The target is the tail completion protein, possibly just one domain of it.

Target sequence: MTLNQIISTIQSASESHKQVNKFIVGELDFTEENLKYYPLIWLVPNGFNFDTEGKKVTYNFMLMVLDRHFESQTNMIEVLSDTALILQDIITLCKRNTYQDDVFFSVNGNAEAIMDNKADILAGYGVEINVEVPYSESYCDIPL

Starting nanobody (VHH), numbered sequentially along the chain: EVQLVESGGGLVQAGGSLRLSCVASGIDIGNKLMAWYRQPPGNERDWVATIISRFSGYADSVKGRFTVSRDNAKNTLYLQMNSLEPEDTATYYCWDNSNGIWGQGTLVTVSS

Structure prediction before any mutation:
């Protein structure tokens, strides 16, 4: 499974979730266009490590679920609760959709809350994830 | 009233380092979205770096050289700039997404 296929798996899981309105992949360039639709999922590729002895490649990502909090319209706790569930749902879908593959999704550390109490703000959760795939040793697939 | 004040700019030789500060008042910067932008002379503002929670992101042109951080005790956002190049010459602004507020900017000039 290539990096591009891993991103497509996470994107498909995210976009299949009925509460998710936007999926973004890339660096955290928070433009007006990127901050237009909510709840949004933001995936940031963050390198990989390579274990030839264990015959695996592990791709690292930041994964965030963000929504907007309006003091006059919504409770901050409800936004945090909903975005935490969306995050968990996306991880569950990724694991289910790759169940019979040699692909392993894991969460690294805590999901951290993002919040501000004062104005029209982003709120939600962010977490680091790791995706482990087999290292192919197929000589025939090398473009020589 | 929300206010952002940048400082730490100046003249530096290529290959040198600077640390910019952005002191916030009227808000708590907490773990919310904050960013650095820069405006080169005669050009539009370009995104430089974002911090949200413990996560940060960087424009390709500065990745590996610049580090964004914050100190909640001082209510201050930082930009550590290393291995400065003449192309880094710009006025640097901090930005608060929640209030849509910019600082006044601090000028960085990198000489060859």
């Amino acid at each position: 499974m290539t990096l591009n296929q891993i991103i497509s798996t996470i994107q498909s899981a995210s976009e299949s979730h009925k509460q998710v309105n936007k999926f973004i992949v890339g660096e955290l360039d928070f433009t007006e266009e990127n901050l237009k639709y909510y709840p949004l999922i933001w995936l940031v590729p963050n390198g990989f490590n390579f274990d030839t002895e264990g015959k695996k490649v592990t791709y690292n990502f930041m994964l965030m679920v963000l929504d907007r909090h309006f003091e006059s319209q919504t409770n901050m706790i409800e936004v945090l609760s909903d975005t935490a569930l969306i995050l968990q749902d996306i991880i569950t879908l990724c694991k289910r959709n790759t169940y019979q593959d040699d692909v392993f999704f894991s969460v690294n550390g805590n999901a951290e809350a993002i919040m501000d109490n004062k104005a029209d703000i982003l709120a939600g959760y962010g977490v680091e994830i790791n995706v482990e795939v087999p290292y192919s040793e197929s000589y025939c697939d090398i473009p020589l | 009233e929300v206010q952002l004040v940048e400082s730490g700019g100046g003249l530096v030789q290529a290959g040198g380092s600077l640390r910019l500060s952005c002191v916030a008042s009227g808000i708590d910067i907490g773990n919310k979205l904050m960013a650095w932008y820069r405006q080169p002379p005669g050009n539009e503002r370009d995104w430089v770096a974002t911090i949200i929670s413990r996560f940060s992101g960087y424009a390709d042109s500065v990745k590996g050289r610049f580090t964004v951080s914050r100190d909640n005790a001082k209510n201050t956002l930082y930009l550590q700039m290393n291995s400065l190049e003449p192309e880094d010459t710009a006025t640097y602004y901090c930005w608060d997404n929640s209030n849509g507020i910019w600082g006044q900017g601090t000028l960085v000039t990198v000489s060859s």

All structures and all effects on binding described here come from computation, not experiment.

The first step, p.Asn31Arg + p.Ser56Ile + p.Gly57Val, appears to favor binding strongly in the model and becomes the current lead. In CDR1, Asn31 hydrogen-bonds to the backbone of target Ala113 and Met115; arginine keeps the first bond and adds a salt bridge to Glu112. In CDR2, Val57 rests on target Trp42 and Val44, a hydrophobic contact glycine cannot offer, while position 56 only grazes Met62 either way. Framework Tyr37 also engages target Asp29 and Thr31, as Trp47 and Thr50 lose some contacts with that loop. Arg31 and Val57 look like the useful changes, but neither is isolated.

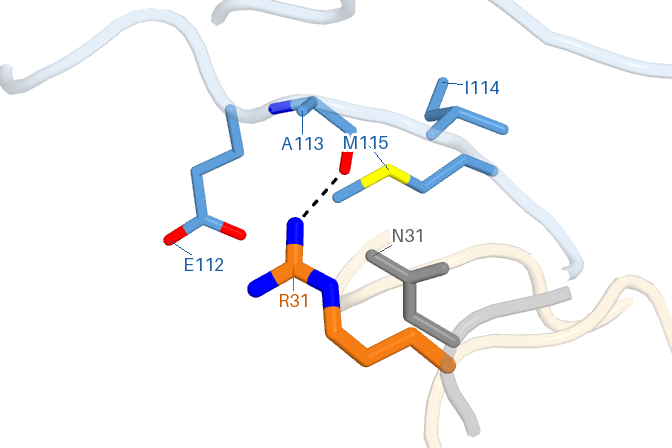
Binder p.Asn31Arg beside target Glu112, Ala113 and Met115, with the old side chain gray, the new one orange and the target's residues blue. Throughout, dashed lines are the polar contacts of just the one model drawn; the text goes by what most predictions agree on, which may be fewer bonds.

The predicted affinity with p.Asp28Thr roughly equals that of the current lead, which stays. Neither side chain at this CDR1 position makes a lasting contact with the target.

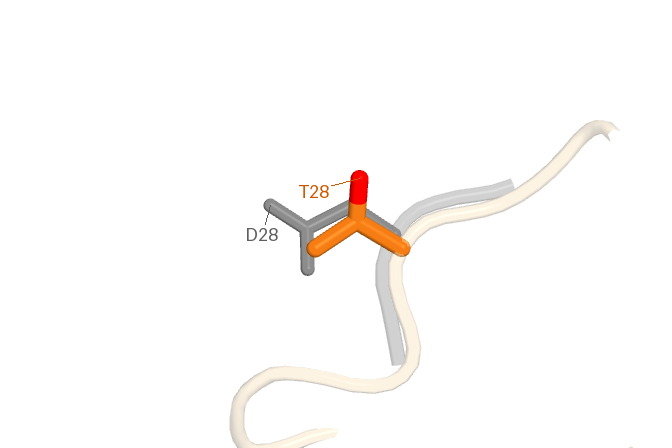
Binder p.Asp28Thr, with no target residue near enough to draw.

The modelled interface for p.Ser53Phe is likely far worse than the current lead's, and the change is dropped. CDR2 Ser53 hydrogen-bonds to target Glu112. Phenylalanine instead lies against Met62, Glu112 and Gly126 through Glu128, but with the nanobody docked differently. I infer that the original arrangement has no room for a ring here.

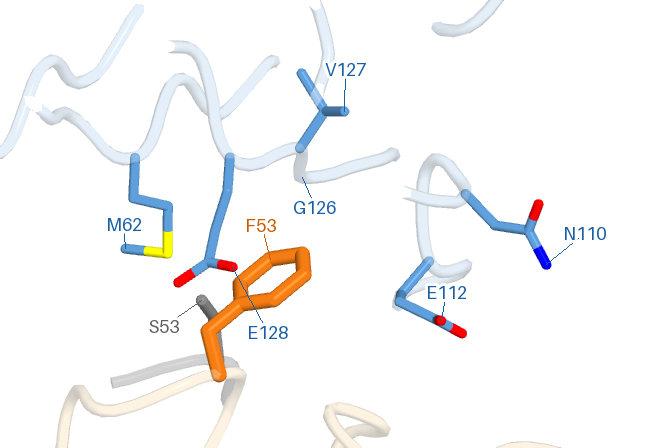
Binder p.Ser53Phe near target Met62, Glu112 and Glu128, with the old binder laid onto the new pose.

Taken together, p.Gly26Phe + p.Trp95Tyr + p.Asn97Tyr appear to disfavor predicted binding, so the current lead stands. CDR1 position 26 stays off the target. In CDR3, Trp95 covers target Phe30 and Thr31, whereas the smaller tyrosine reaches only Thr31. Tyr97 picks up Phe30, but binder Leu33 loses target Leu122. The cost cannot be assigned to any one change.

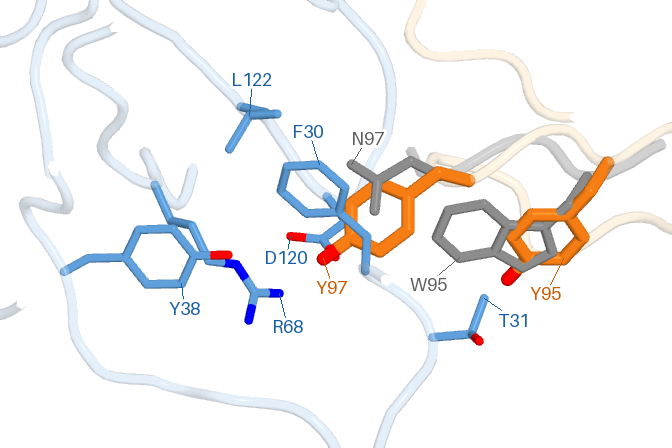
Binder p.Asn97Tyr and p.Trp95Tyr near target Phe30, Thr31 and Leu122.

The computed affinity with p.Ile52Leu + p.Arg54Tyr + p.Asn99Lys trails the current lead's by a wide margin, and the set is discarded. Leu52 keeps target Ile114 and adds Leu66, and CDR3 position 99 remains uninvolved. Arg54 in CDR2, however, forms a salt bridge with target Glu112 and a hydrogen bond to the Asn110 backbone, and tyrosine replaces neither. Binder Arg31 and Ser53 let go of Glu112 too, so the collapse of this polar network is the probable cause.

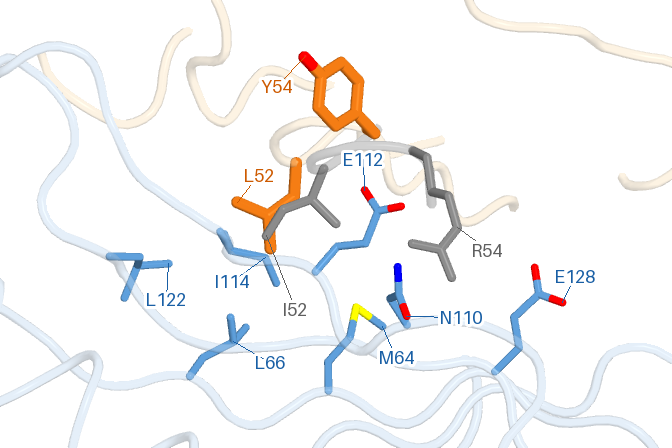
Binder p.Ile52Leu and p.Arg54Tyr near target Leu66, Asn110, Glu112 and Ile114.

For p.Leu33Ile + p.Ala59Ser + p.Ser98Lys, the modelled interface is likely much poorer, and nothing is kept. CDR1 Leu33 spans target Phe30 and Leu122, but the β-branched isoleucine holds only Leu122. CDR3 Ser98 hydrogen-bonds to target Asp116; lysine reaches the Lys118 backbone, Ala119 and Ile121 instead. CDR2 position 59 just brushes target Glu27 in both. Binder Arg54 also loses its bond to Asn110, so several losses may be adding up.

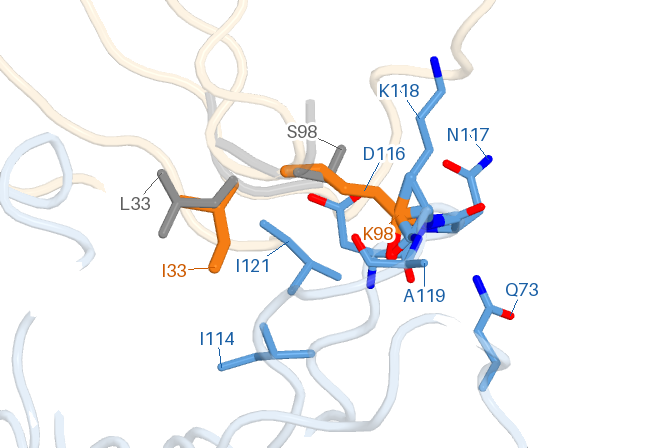
Binder p.Ser98Lys and p.Leu33Ile near target Asp116, Lys118 and Ile121.

Taken on its own, p.Asn97Tyr appears to favor predicted binding and joins the current lead. Asparagine hardly reaches target Phe30, Arg68 and Leu122, whereas the tyrosine ring sits against both Phe30 and Leu122, plausibly covering exposed hydrophobic surface. The earlier setback with this change therefore seems to come from its companions, p.Gly26Phe and p.Trp95Tyr, or from the combination.

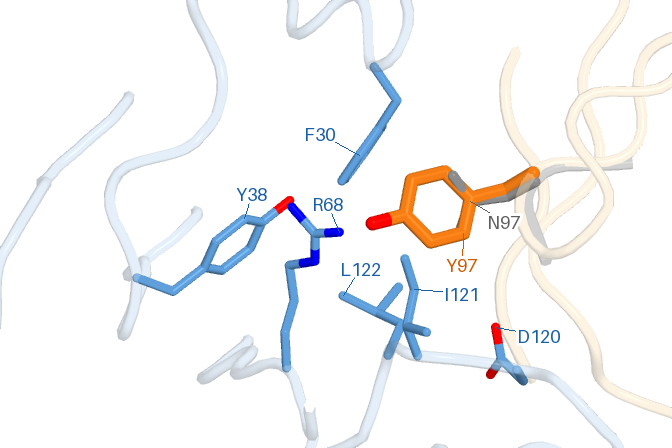
Binder p.Asn97Tyr near target Phe30, Arg68 and Leu122.

Tried in this new background, p.Asp28Thr gives a predicted affinity about equal to the current lead's and is not adopted. The position still has no stable partner. The hydrogen bond from binder Ser98 to target Asp116 disappears at no evident cost, so that bond may be dispensable.

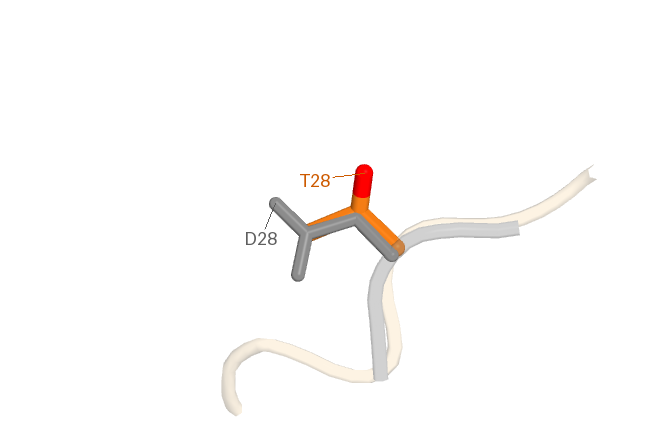
Binder p.Asp28Thr, again with no target residue close enough to show.

The computed interface for p.Tyr97Pro is likely far worse, and tyrosine stays. Proline still meets target Phe30 but not Leu122. Further away, binder Lys32 loses its salt bridge to Asp116, Leu33 loses Leu122, and Tyr37 no longer rests on Asp29. Such scattered losses suggest that proline, which restricts the backbone and lacks an amide hydrogen, distorts CDR3 and unsettles its neighbors.

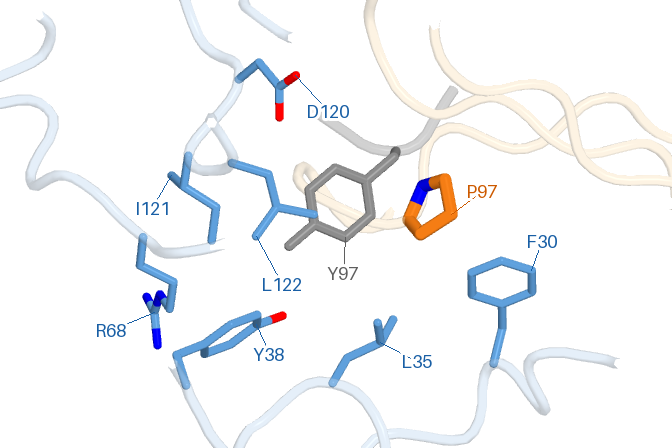
Binder p.Tyr97Pro near target Phe30, Arg68 and Leu122.

As a set, p.Ser53Phe + p.Phe55Ile + p.Ser98Asp appear to disfavor predicted binding heavily and are rejected. The complex cannot be modelled reliably, so only the old contacts guide us. CDR2 Phe55 lies on the target's strands at Met62, Met64, Gly126 and Val127, and isoleucine lacks its broad face. Asp98 would put a negative charge near target Asp116 and Asp120. Phe53 is already costly alone and might explain the result.

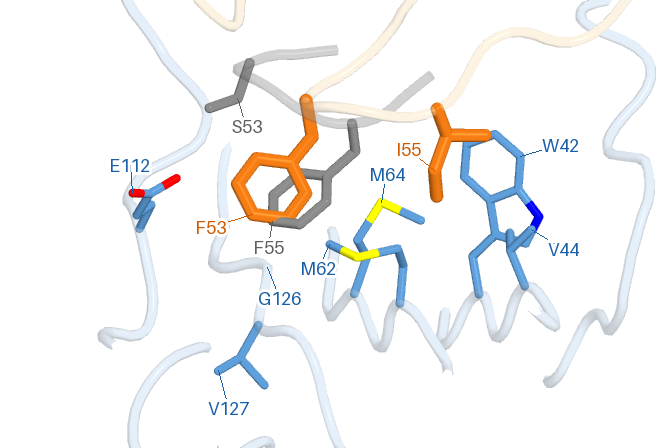
Binder p.Phe55Ile and p.Ser53Phe near target Met62, Met64, Glu112 and Val127.

The expected affinity with p.Arg31Asn + p.Val57Gly + p.Tyr97Asn falls far short of the current lead's, so the lead holds. These reversions remove the side chains that engage target Glu112, Trp42 and Val44, and Phe30 and Leu122, respectively. No dependable binding geometry emerges, consistent with these contacts mattering collectively.

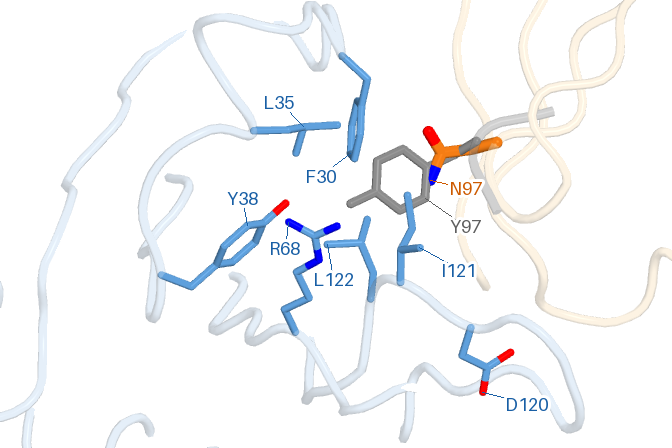
Binder p.Tyr97Asn near target Phe30, Arg68 and Leu122.

The modelled interface for p.Asp28Thr + p.Ser53Gly + p.Gly100Asp is likely better than the current lead's, and all three are carried forward. Neither Thr28 nor CDR3 Asp100 contacts the target consistently. Gly53 gives up serine's hydrogen bond to target Glu112, but binder Arg54 gains a backbone hydrogen bond to that residue, and Ser98 shifts from target Asp120 to Lys118. Glycine may let CDR2 settle closer, which would fit the poor showing of phenylalanine, although this step does not isolate it.

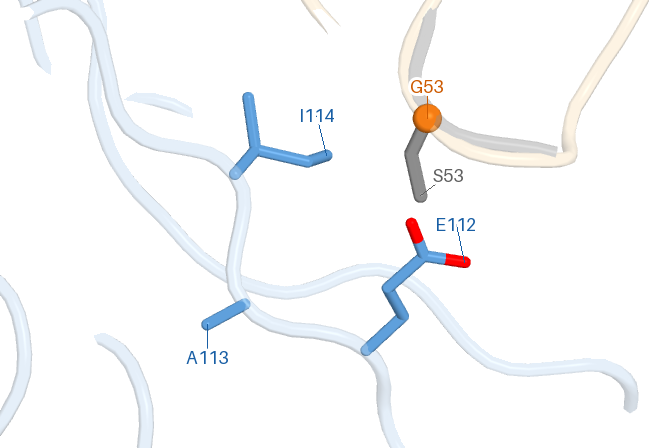
Binder p.Ser53Gly beside target Glu112, Ala113 and Ile114.

Together, p.Ile27Arg + p.Arg54Tyr + p.Phe55Val appear to disfavor predicted binding severely and are set aside. The model cannot place this variant with any certainty. CDR1 Ile27 has no regular contact to lose, but Arg54 holds target Asn110 and Glu112, and Phe55 covers the patch around Met62 and Met64. Removing both the charge and the broad ring probably leaves CDR2 unanchored.

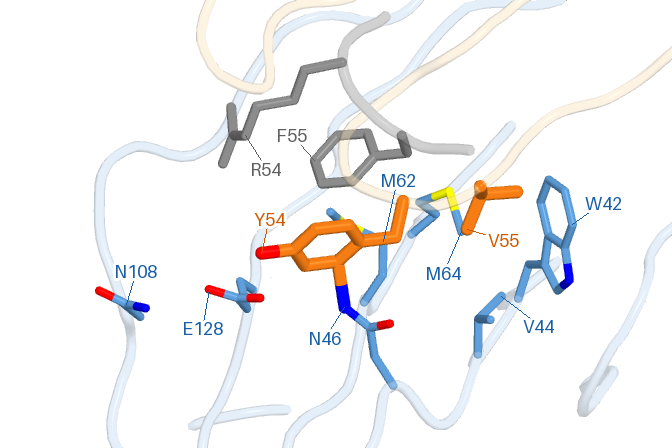
Binder p.Phe55Val and p.Arg54Tyr near target Met62, Met64 and Glu128.

The predicted affinity with p.Lys32Leu + p.Thr50Gln + p.Phe55Thr lies far below that of the current lead, which remains. Again there is no trustworthy docking to inspect. Leucine cannot reproduce the salt bridge from CDR1 Lys32 to target Asp116. Glutamine may be too long for the place CDR2 Thr50 occupies against target Phe30 and Trp42, and the small, polar Thr55 seems ill suited to the methionines. Any of these could be responsible.

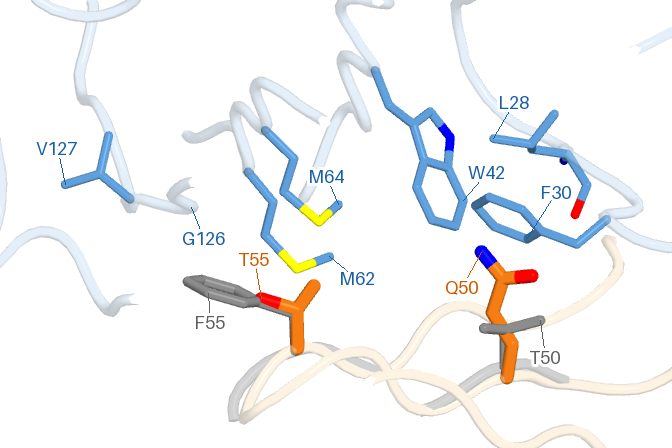
Binder p.Phe55Thr and p.Thr50Gln near target Phe30, Trp42, Met62 and Met64, with the variant laid onto the earlier design's pose.

For p.Arg31Asn + p.Leu33Val + p.Phe55Leu, the computed interface is likely much worse, and the set is dropped. Asn31 forfeits the salt bridge to target Glu112, and Val33 leaves Phe30 for contacts with Asp116, including a backbone hydrogen bond. Leu55 keeps Met62, Met64 and Gly126 but misses Glu112 and Val127. Binder Trp47, Thr50 and Arg54 each lose a contact too, suggesting that the shorter side chains loosen the whole interface.

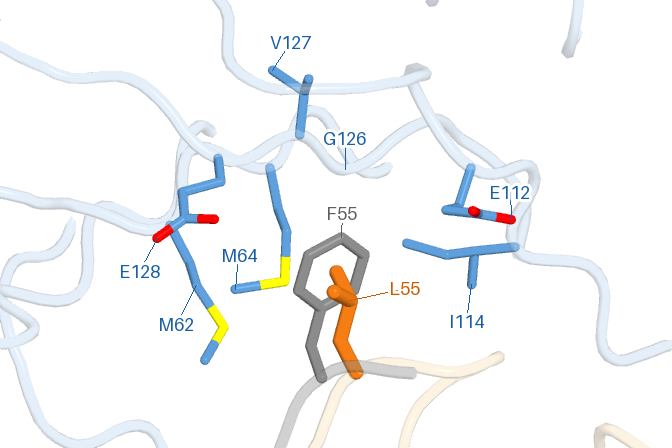
Binder p.Phe55Leu near target Met62, Met64, Glu112 and Val127.

By itself, p.Ile56Val appears binding-neutral in the model, and the current lead keeps isoleucine. Both side chains merely skim target Met62, so one methyl group apparently matters little here.

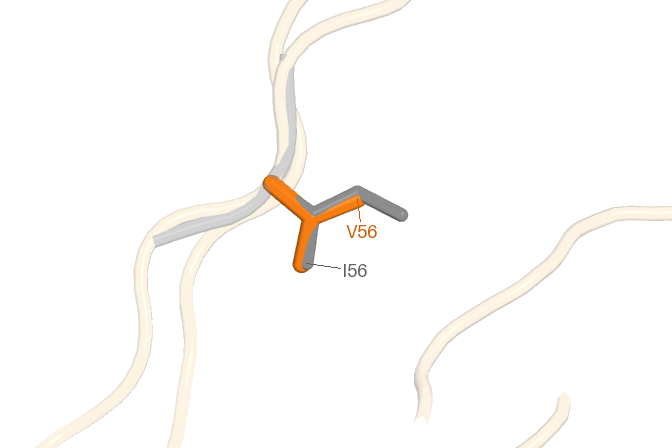
Binder p.Ile56Val, with no target residue within drawing range.

The computed affinity with p.Ile27Phe + p.Arg31Tyr + p.Ala59His trails the current lead's, and these changes are not kept. Phe27 only brushes target Lys118, His59 now leans on Glu27, and binder Lys32 adds contact with Asp116. Tyr31, however, finds no partner, and the lost salt bridge to target Glu112 plausibly outweighs those gains.

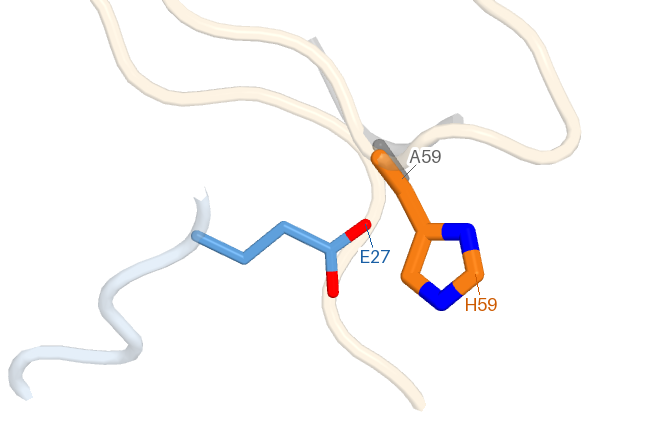
Binder p.Ala59His beside target Glu27.

The best design overall carries p.Asp28Thr + p.Asn31Arg + p.Ser53Gly + p.Ser56Ile + p.Gly57Val + p.Asn97Tyr + p.Gly100Asp. It is predicted to bind far better than the starting nanobody, with a confidently modelled interface.

Final sequence: EVQLVESGGGLVQAGGSLRLSCVASGITIGRKLMAWYRQPPGNERDWVATIIGRFIVYADSVKGRFTVSRDNAKNTLYLQMNSLEPEDTATYYCWDYSNDIWGQGTLVTVSS

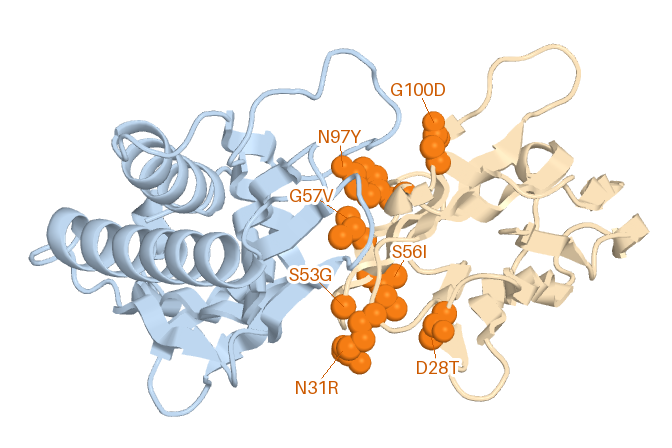
The whole final complex, with the target pale blue, the binder pale orange and side chains that differ from the start as orange spheres.

For this target, the predictions favor positive charges facing its acidic strand residues: binder Arg31 and Arg54 at Glu112, and Lys32 at Asp116. On the hydrophobic strand surface they favor Phe55 over target Met62, Met64, Gly126 and Val127, with compact side chains nearby: Val57 on Trp42 and Val44, Ile52 on Leu66 and Ile114, and Thr50 on Phe30 and Trp42. Target Phe30 is also surrounded by binder Leu33, Trp95 and Tyr97, the last reaching Leu122 and hydrogen-bonding to Arg68. Framework Tyr37, Trp47 and Trp102 complete the hold on the target loop from Glu27 to Thr31.

The predictions prefer a small residue at binder position 53 and tolerate conservative changes at 28 and 56. Their clearest warnings, from single changes, are against phenylalanine at 53 and proline at 97. Combined changes also argue, less directly, against removing the positive charges, shrinking Phe55, replacing Leu33 or putting a charge at 98.